The target is a bacterial ABM domain-containing protein.

Target sequence: MILVLGTVRLAPDNLERARAAMDAVISASRAEDGCIAYSYAQDVLDPTIVHVVEKWRDRETLDAHFRTPHLQEWRATWDDIGITDRKLTIFDIDEGSPI

Starting nanobody, numbered sequentially along the chain: QVQLVESGGGVVQPGRSLRLSCAASGSIDGIISVGWYRQAPGKQRELVASIIIAGGLTNYADSVKGRFTISRDNSKNTMYLQMNSLKPEDTAVYYCYAVQVPPLPGGRRRAYVYWGQGTQVTVSS

Co-folded model of the target and the binder:
């Protein structure tokens, strides 16, 4: 199982402009085979930070995601909507245990 | 199902213009984005231009910014790529695409990607 985890910066006023684009990429990505979780979340203490959390069944489904048109469309919006300071990391994980 | 049909490709001299069309038909509900890819000989397929429908947001590859314009006519279910100031580097097969996430009852939603058959654009003196 693959975890993608990290942050980007996005001014809160720009989040509203980005909402339609975020809805498009999140909705399509959640509907992909092998997508277990796909979420963007604004930090409650620093609203310029957006947390990115993705979980994928395996590396093959994550690699297929990287080739999708909806991801490439989303990446093409970043300069216009002002996404900066992108820091994401890929981890190999197990299922874990609930707490 | 969605069917996409491209038209408008051809052979033109550098500096000239072409307009590509992509007509969509079939079960078009739930299309969330549309656009154009191209593939030059010996190269990987690349995104050229796109429209994210909900926000009306257009995007362009850096290599075509200021020369190409993507647009849509909702009444005809057709999108267009106006290609101005064409260069030999624009020579490629151009493919229209659509991303669909249809409203499905009761189940997990699925994303579908549809492609046209491609139209050749050749820019040569």
């Amino acid at each position: 199982m693959i975890l993608v985890l990290g942050t980007v910066r996005l001014a809160p006023d720009n989040l509203e402009r980005a909402r339609a684009a975020m809805d498009a990429v999140i909705s399509a990505s959640r509907a992909e085979d092998g997508c277990i979780a796909y979420s963007y979340a604004q930090d409650v203490l620093d609203p310029t930070i957006v947390h990115v959390v993705e979980k994928w069944r395996d590396r093959e489904t994550l690699d297929a995601h990287f080739r999708t048109p909806h991801l490439q469309e989303w990446r093409a919006t970043w300069d216009d909507i002002g996404i900066t300071d992108r820091k994401l990391t890929i981890f190999d994980i197990d299922e874990g245990s609930p707490i | 199902q969605v069917q996409l049909v491209e038209s408008g490709g051809g052979v033109v001299q550098p500096g000239r213009s072409l307009r590509l069309s992509c007509a969509a038909s079939g079960s078009i509900d739930g299309i969330i984005s549309v656009g154009w890819y191209r593939q030059a000989p010996g190269k990987q397929r690349e995104l050229v231009a796109s429209i994210i429908i909900a926000g009306g947001l257009t995007n362009y590859a850096d290599s075509v910014k200021g020369r190409f314009t993507i647009s849509r006519d909702n009444s005809k279910n057709t999108m267009y790529l106006q290609m101005n100031s064409l260069k030999p580097e624009d020579t490629a097969v151009y493919y229209c695409y659509a991303v669909q996430v249809p409203p499905l009852p009761g189940g997990r939603r699925r994303a579908y990607v549809y492609w046209g058959q491609g139209t050749q654009v050749t820019v040569s003196s």

Every structure and binding outcome here comes from computation, and none from experiment.

## Positions 32, 109 and 110

Our first candidate has valine in place of the binder's Ile32 and lysines in place of Arg109 and Arg110. According to the prediction, it binds worse than the starting design, which remains our baseline. Ile32, in CDR1, rests against the target's Ala24, while the shorter valine makes no lasting contact. The two CDR3 positions only graze target Ala31, before and after. The lost packing is a plausible cause, though the mutations aren't tested separately.

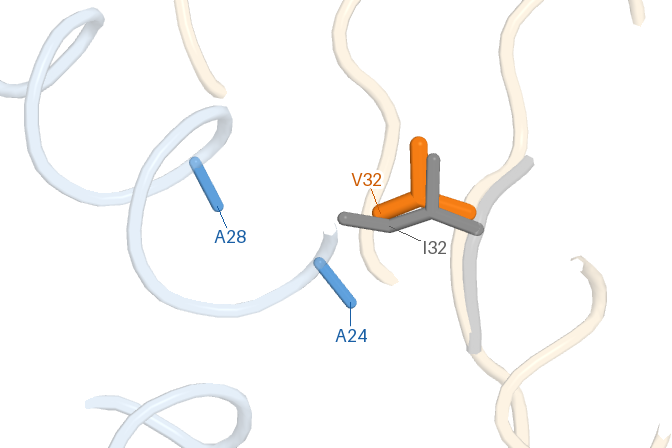
Valine in place of Ile32 near target Ala24 and Ala28, with the old side chain gray, the new one orange and target residues blue. Each close-up shows one of several predicted models, with close polar atoms joined by dashes; some don't hold up in repeat predictions, and the text doesn't count them.

## Position 101

With isoleucine in place of Val101 in CDR3, we get a stronger predicted binder, and it becomes the baseline. Valine touches the target's Ala28, and isoleucine reaches Ser27 too. The extra carbon probably covers more of this helix, whose small side chains leave room.

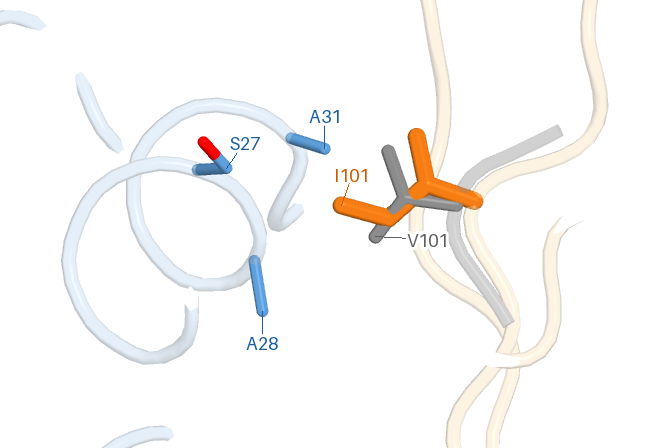
Isoleucine in place of Val101, beside target Ser27, Ala28 and Ala31.

## Position 50

Aspartate in place of Ser50 in CDR2 sharply reduces predicted affinity, so we drop it. The serine sits against the target's Glu73, and the variant yields no reliable model of the complex. Two negative charges side by side would be expected to repel.

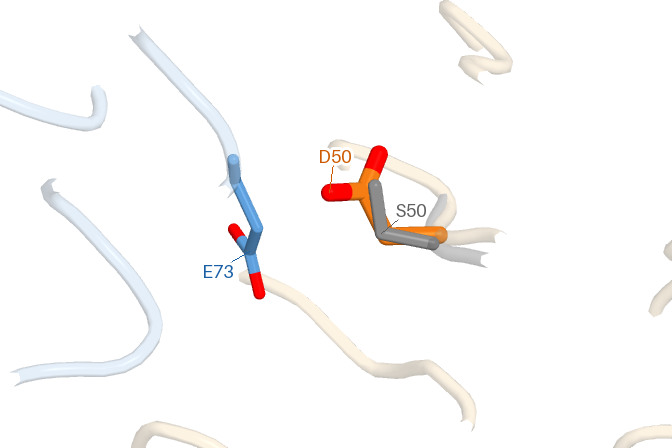
Aspartate in place of Ser50, beside target Glu73.

## Position 111

As far as predicted binding goes, leucine in place of Ala111 in CDR3 is neutral, and the baseline stands. Alanine touches the target's Ala28 and Ala31, with a backbone-to-backbone hydrogen bond to Ala31. Leucine keeps all this and adds target Glu32 and His70, while the binder's Ile32 gains target Ala28 and its Ile101 gains Ala31. So more contact need not mean a better prediction.

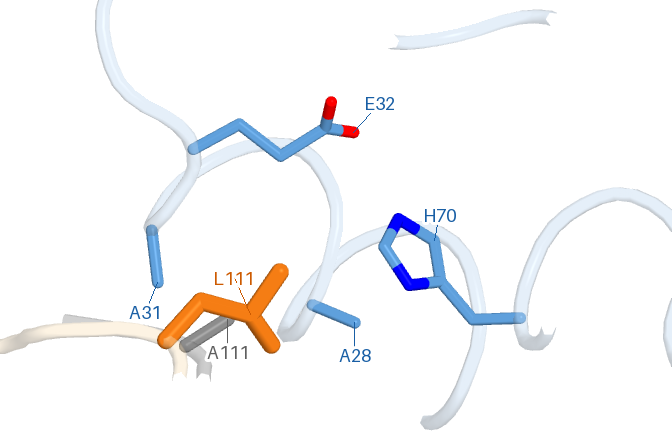
Leucine in place of Ala111, among target Ala28, Ala31, Glu32 and His70.

## Position 111 again

The computed call for valine in place of Ala111 is a gain, and we carry it forward. Valine keeps the backbone bond and reaches the same four target residues as leucine. Nearby, the binder's Arg108 gains hydrogen bonds to the backbone of target Arg30 and Cys35. Perhaps the compact valine seats the loop better, though its own contacts don't explain its advantage over leucine.

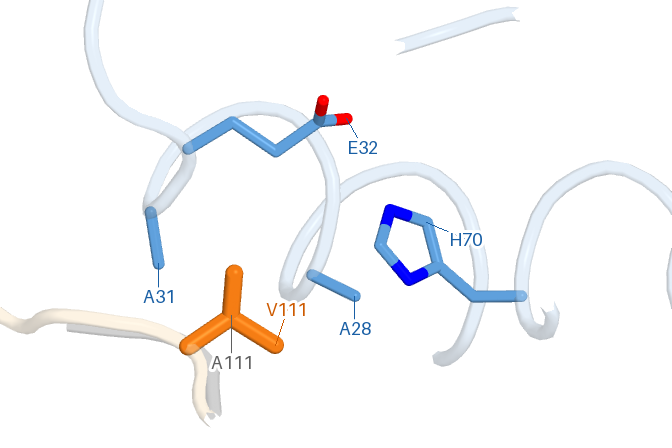
Valine in place of Ala111, among target Ala28, Ala31, Glu32 and His70.

## Position 33

With lysine in place of Ser33 in CDR1, the binder is predicted to hold the target far less firmly, so serine stays. It hydrogen-bonds to the target's Glu73. You might expect lysine to make a salt bridge there, but no dependable binding pose emerges. The site probably has room only for a small side chain.

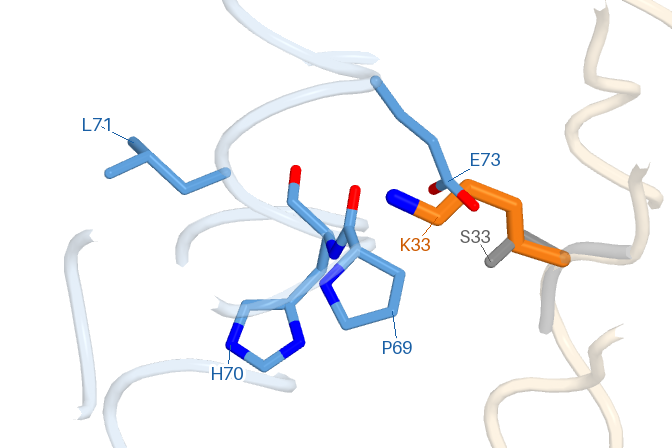
Lysine in place of Ser33, laid onto the earlier design's pose near target Pro69, His70, Leu71 and Glu73.

## Positions 33, 101 and 108

Next come histidine in place of Ser33, valine in place of Ile101 and leucine in place of Arg108. The prediction puts this candidate far below the baseline, and we discard it. With no trustworthy pose, we know only what is at stake: the serine's bond to target Glu73, the isoleucine's reach to Ser27, and the arginine's bonds to the backbone of Arg30, Glu32 and Cys35. Crowding at position 33 would fit the lysine result, but any of the three could contribute.

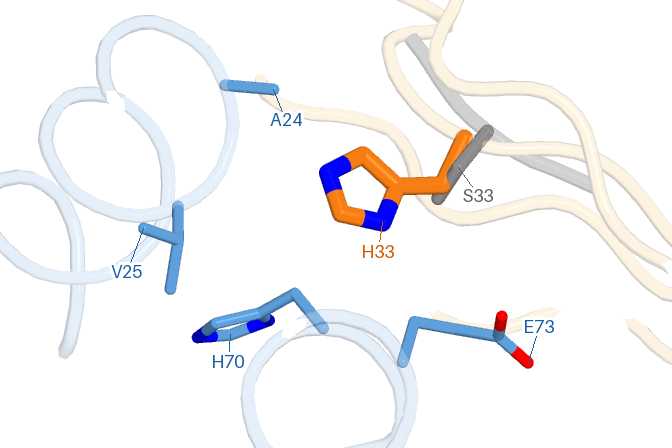
Histidine in place of Ser33, near target Ala24, Val25, His70 and Glu73.

## Position 59

Serine in place of Asn59 in CDR2 gives an equally effective binder in the model, so the baseline is unchanged. Asparagine touches the target's Ala76 and Thr77, and serine only Ala76. The binder's Leu57 meanwhile trades target Ala21 for Thr77. The larger amide seems dispensable.

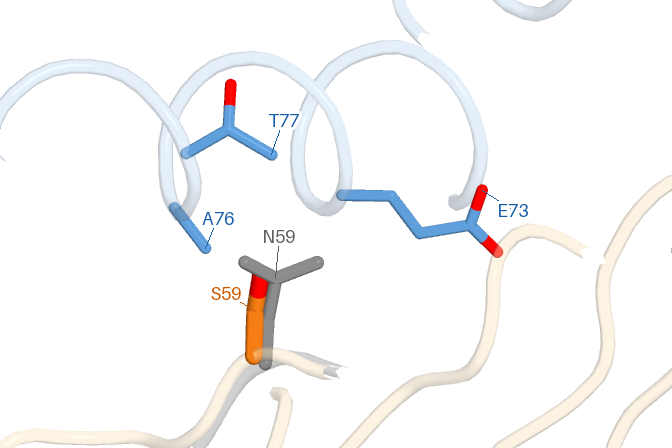
Serine in place of Asn59, near target Glu73, Ala76 and Thr77.

## Position 54

Lysine in place of Ala54 in CDR2 leaves predicted affinity about the same, and we don't keep it. Alanine just brushes the target's Ala20, whereas lysine forms a salt bridge with Asp23. The binder's Arg108, however, loses its bonds to target Arg30 and Cys35. These changes may cancel, or the bridge may be worth little because water competes for both charges.

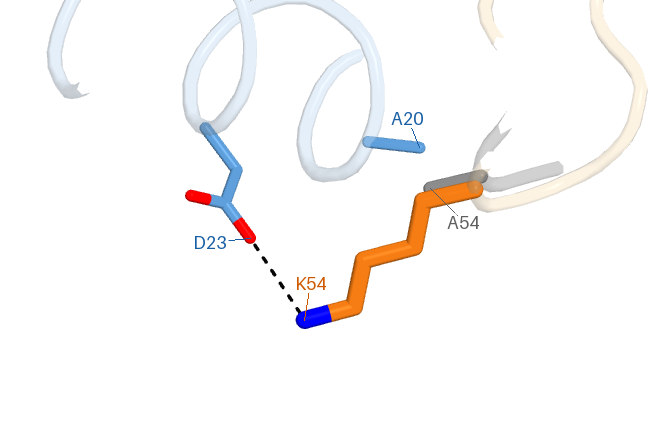
Lysine in place of Ala54, near target Ala20 and Asp23.

## Positions 97, 108 and 111

Now take arginine in place of Tyr97, tyrosine in place of Arg108 and isoleucine in place of Val111, all in CDR3. For predicted binding, the combination is highly detrimental, and the baseline holds. Tyr97 lies against the target's Pro69 and Glu73 and hydrogen-bonds to the latter, Arg108 bonds to the target's backbone, and Val111 packs from Ala28 to His70. The variant can't be placed with confidence, and we can't single out a cause.

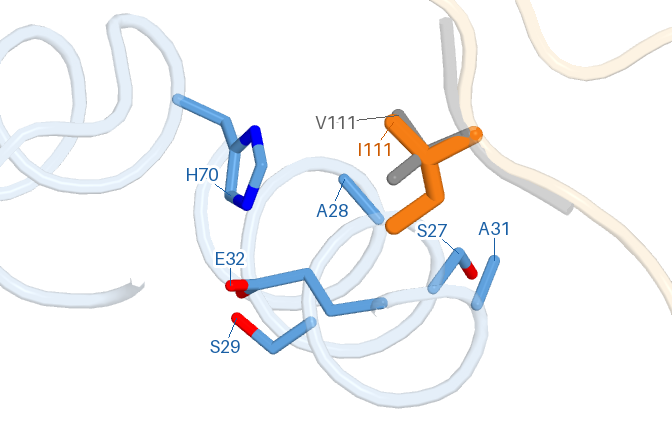
Isoleucine in place of Val111, laid onto the earlier design's pose near target Ser27, Ala28, Ser29, Ala31, Glu32 and His70.

## Back to position 111

The computed call for lysine in place of Val111 is a large loss, so valine stays. Valine nestles among the target's Ala28, Ala31, Glu32 and His70, while lysine gives no convincing complex. Despite the nearby glutamate, a long, charged side chain probably fits poorly where nonpolar ones can pack.

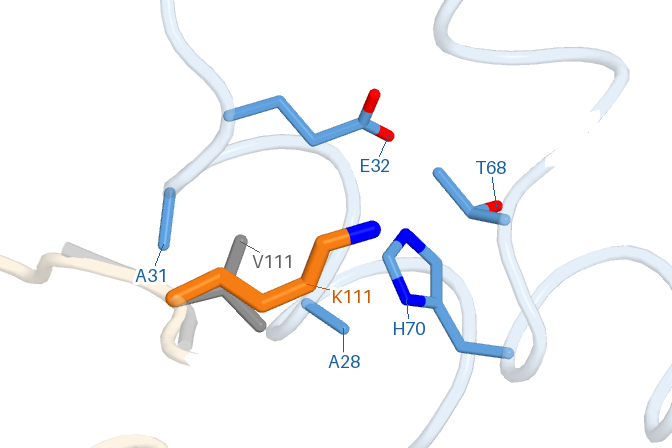
Lysine in place of Val111, laid onto the earlier design's pose near target Ala28, Ala31, Glu32, Thr68 and His70.

## Positions 57, 99 and 108

With glycine in place of Leu57, serine in place of Val99 and methionine in place of Arg108, the modelled hold is far weaker, and we keep none of them. Glycine gives up the packing on target Ala21, and methionine cannot supply arginine's hydrogen bonds. Valine lightly touches target Ala28, Pro69, His70 and Glu73, but serine only Pro69. The binder's Ile32 also slips from target Ala24 to Ala28, and its Ile101 gains Ala31. The losses probably add up.

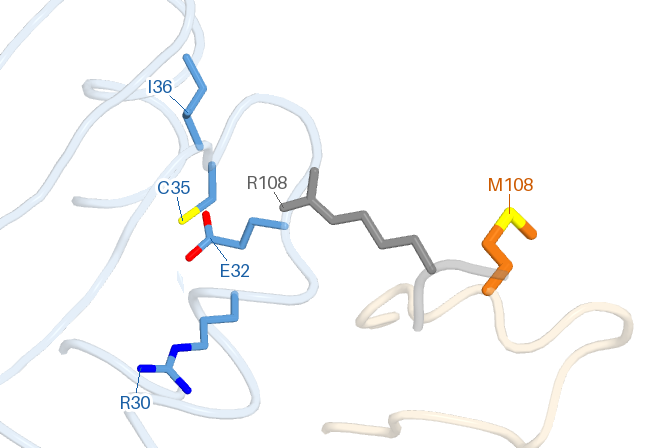
Methionine in place of Arg108, near target Arg30, Glu32, Cys35 and Ile36.

## Position 113

According to the prediction, histidine in place of Val113 in CDR3 binds worse than the baseline, so we leave it behind. Valine rests on the target's Pro69; histidine adds Thr68 and a hydrogen bond to His70. But the binder's framework Leu47 loses target Gln72, and Arg108 loses its bonds to Arg30 and Cys35. The larger ring may nudge the binder out of position.

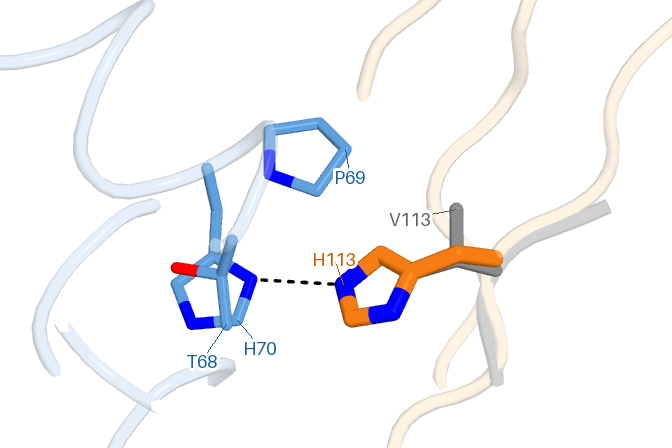
Histidine in place of Val113, beside target Thr68, Pro69 and His70.

## Positions 57, 59 and 102

Isoleucine in place of Leu57, serine in place of Asn59 and alanine in place of Pro102 together make a stronger predicted binder, our new baseline. Isoleucine extends the packing from target Ala21 to Ala20, serine keeps Ala76 but gives up Thr77, and CDR3 position 102 has no stable contact either way. Serine was neutral alone, which points toward isoleucine, although altered loop flexibility from the alanine could also matter. Notice that the gain comes despite Arg108 losing its bonds to target Arg30 and Cys35.

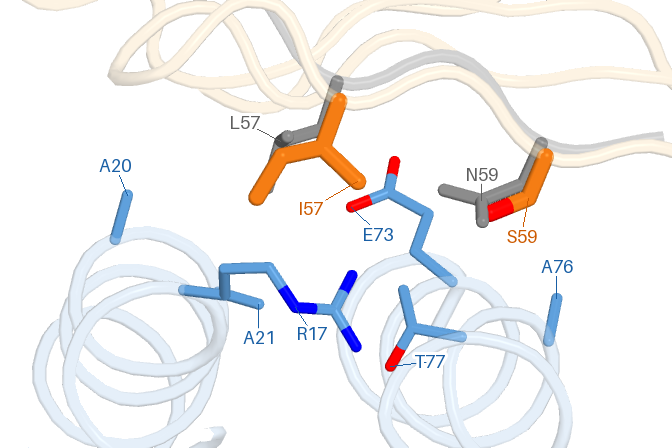
Isoleucine in place of Leu57 and serine in place of Asn59, near target Arg17, Ala20, Ala21, Glu73, Ala76 and Thr77.

## Position 101 again

Leucine in place of Ile101 is about neutral for predicted affinity, and isoleucine stays. Leucine keeps the target's Ser27 but loses Ala28. Both reach Ser27 where valine falls short, so length may matter more here than branching.

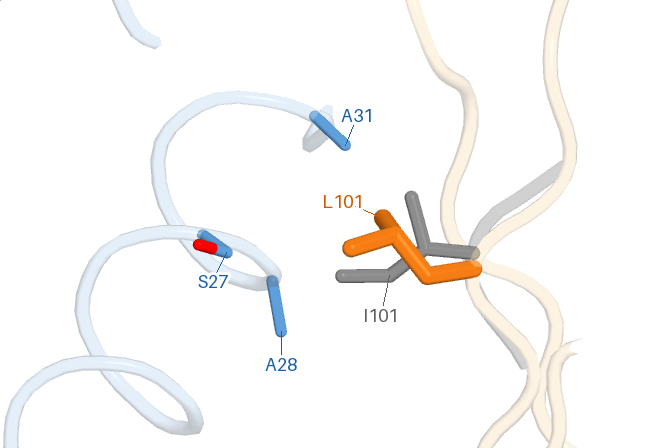
Leucine in place of Ile101, beside target Ser27, Ala28 and Ala31.

## Position 97

For predicted binding, histidine in place of Tyr97 is very detrimental, and we reject it. Histidine still touches the target's Pro69 and hydrogen-bonds to Glu73, but no longer packs against that glutamate. The binder's Leu47 shifts from target Gln72 to Glu73. The hydrogen bond alone seems insufficient without tyrosine's larger ring.

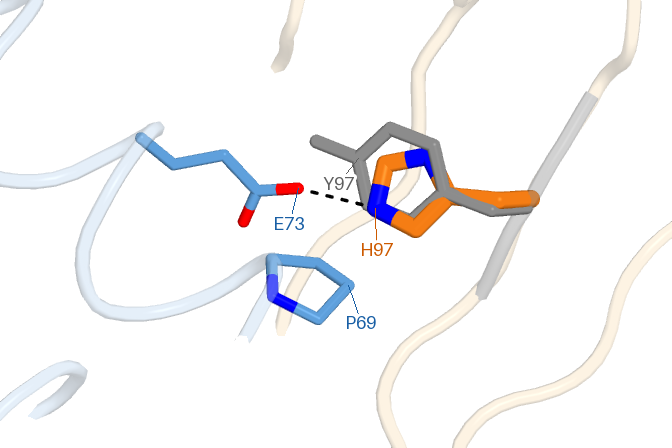
Histidine in place of Tyr97, beside target Pro69 and Glu73.

## Positions 32, 50 and 113

Here we have leucine in place of Ile32, aspartate in place of Ser50 and leucine in place of Val113. The computed call is a heavy loss, and the baseline stands. The original residues touch target Ala24, Glu73 and Pro69 respectively, and the variant finds no credible pose. Aspartate had this effect alone, so we learn little about the leucines.

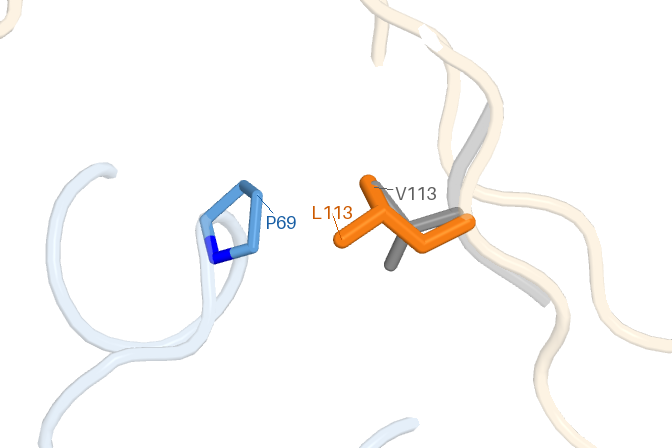
Leucine in place of Val113, laid onto the earlier design's pose beside target Pro69.

## What the target wants

The best design overall carries Ile57, Ser59, Ile101, Ala102 and Val111. Its interface is modelled with confidence, and it is predicted to bind far better than the starting nanobody.

Final sequence: QVQLVESGGGVVQPGRSLRLSCAASGSIDGIISVGWYRQAPGKQRELVASIIIAGGITSYADSVKGRFTISRDNSKNTMYLQMNSLKPEDTAVYYCYAVQIAPLPGGRRRVYVYWGQGTQVTVSS

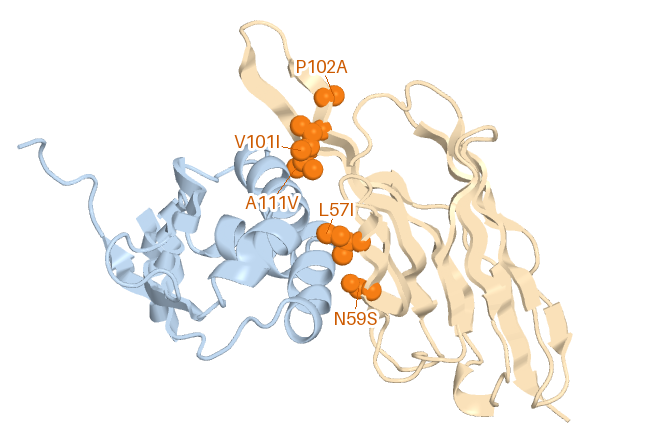
The whole final complex, with the target pale blue, the binder pale orange and side chains that differ from the start as orange spheres.

Along the target's alanine-rich helix, from Ala20 to Ala31, the predictions favor branched, nonpolar side chains: the binder's Ile32, Ile52 and Ile57, isoleucine or leucine at 101, and valine at 111, whose backbone bonds to Ala31. Around target Glu73, they favor small serines at binder positions 33 and 50, plus Tyr97 for both packing and hydrogen bonding. Target Pro69 is covered by the binder's Tyr37, Tyr97, Val113 and Trp115, with Leu47 on nearby Gln72. Binder positions 54 and 59 appear more tolerant.

The predictions argue against a negative charge at binder position 50, bulk at 33, lysine at 111 and histidine at 97 or 113. On this target, they reward well-fitted nonpolar packing more than an added salt bridge or hydrogen bond.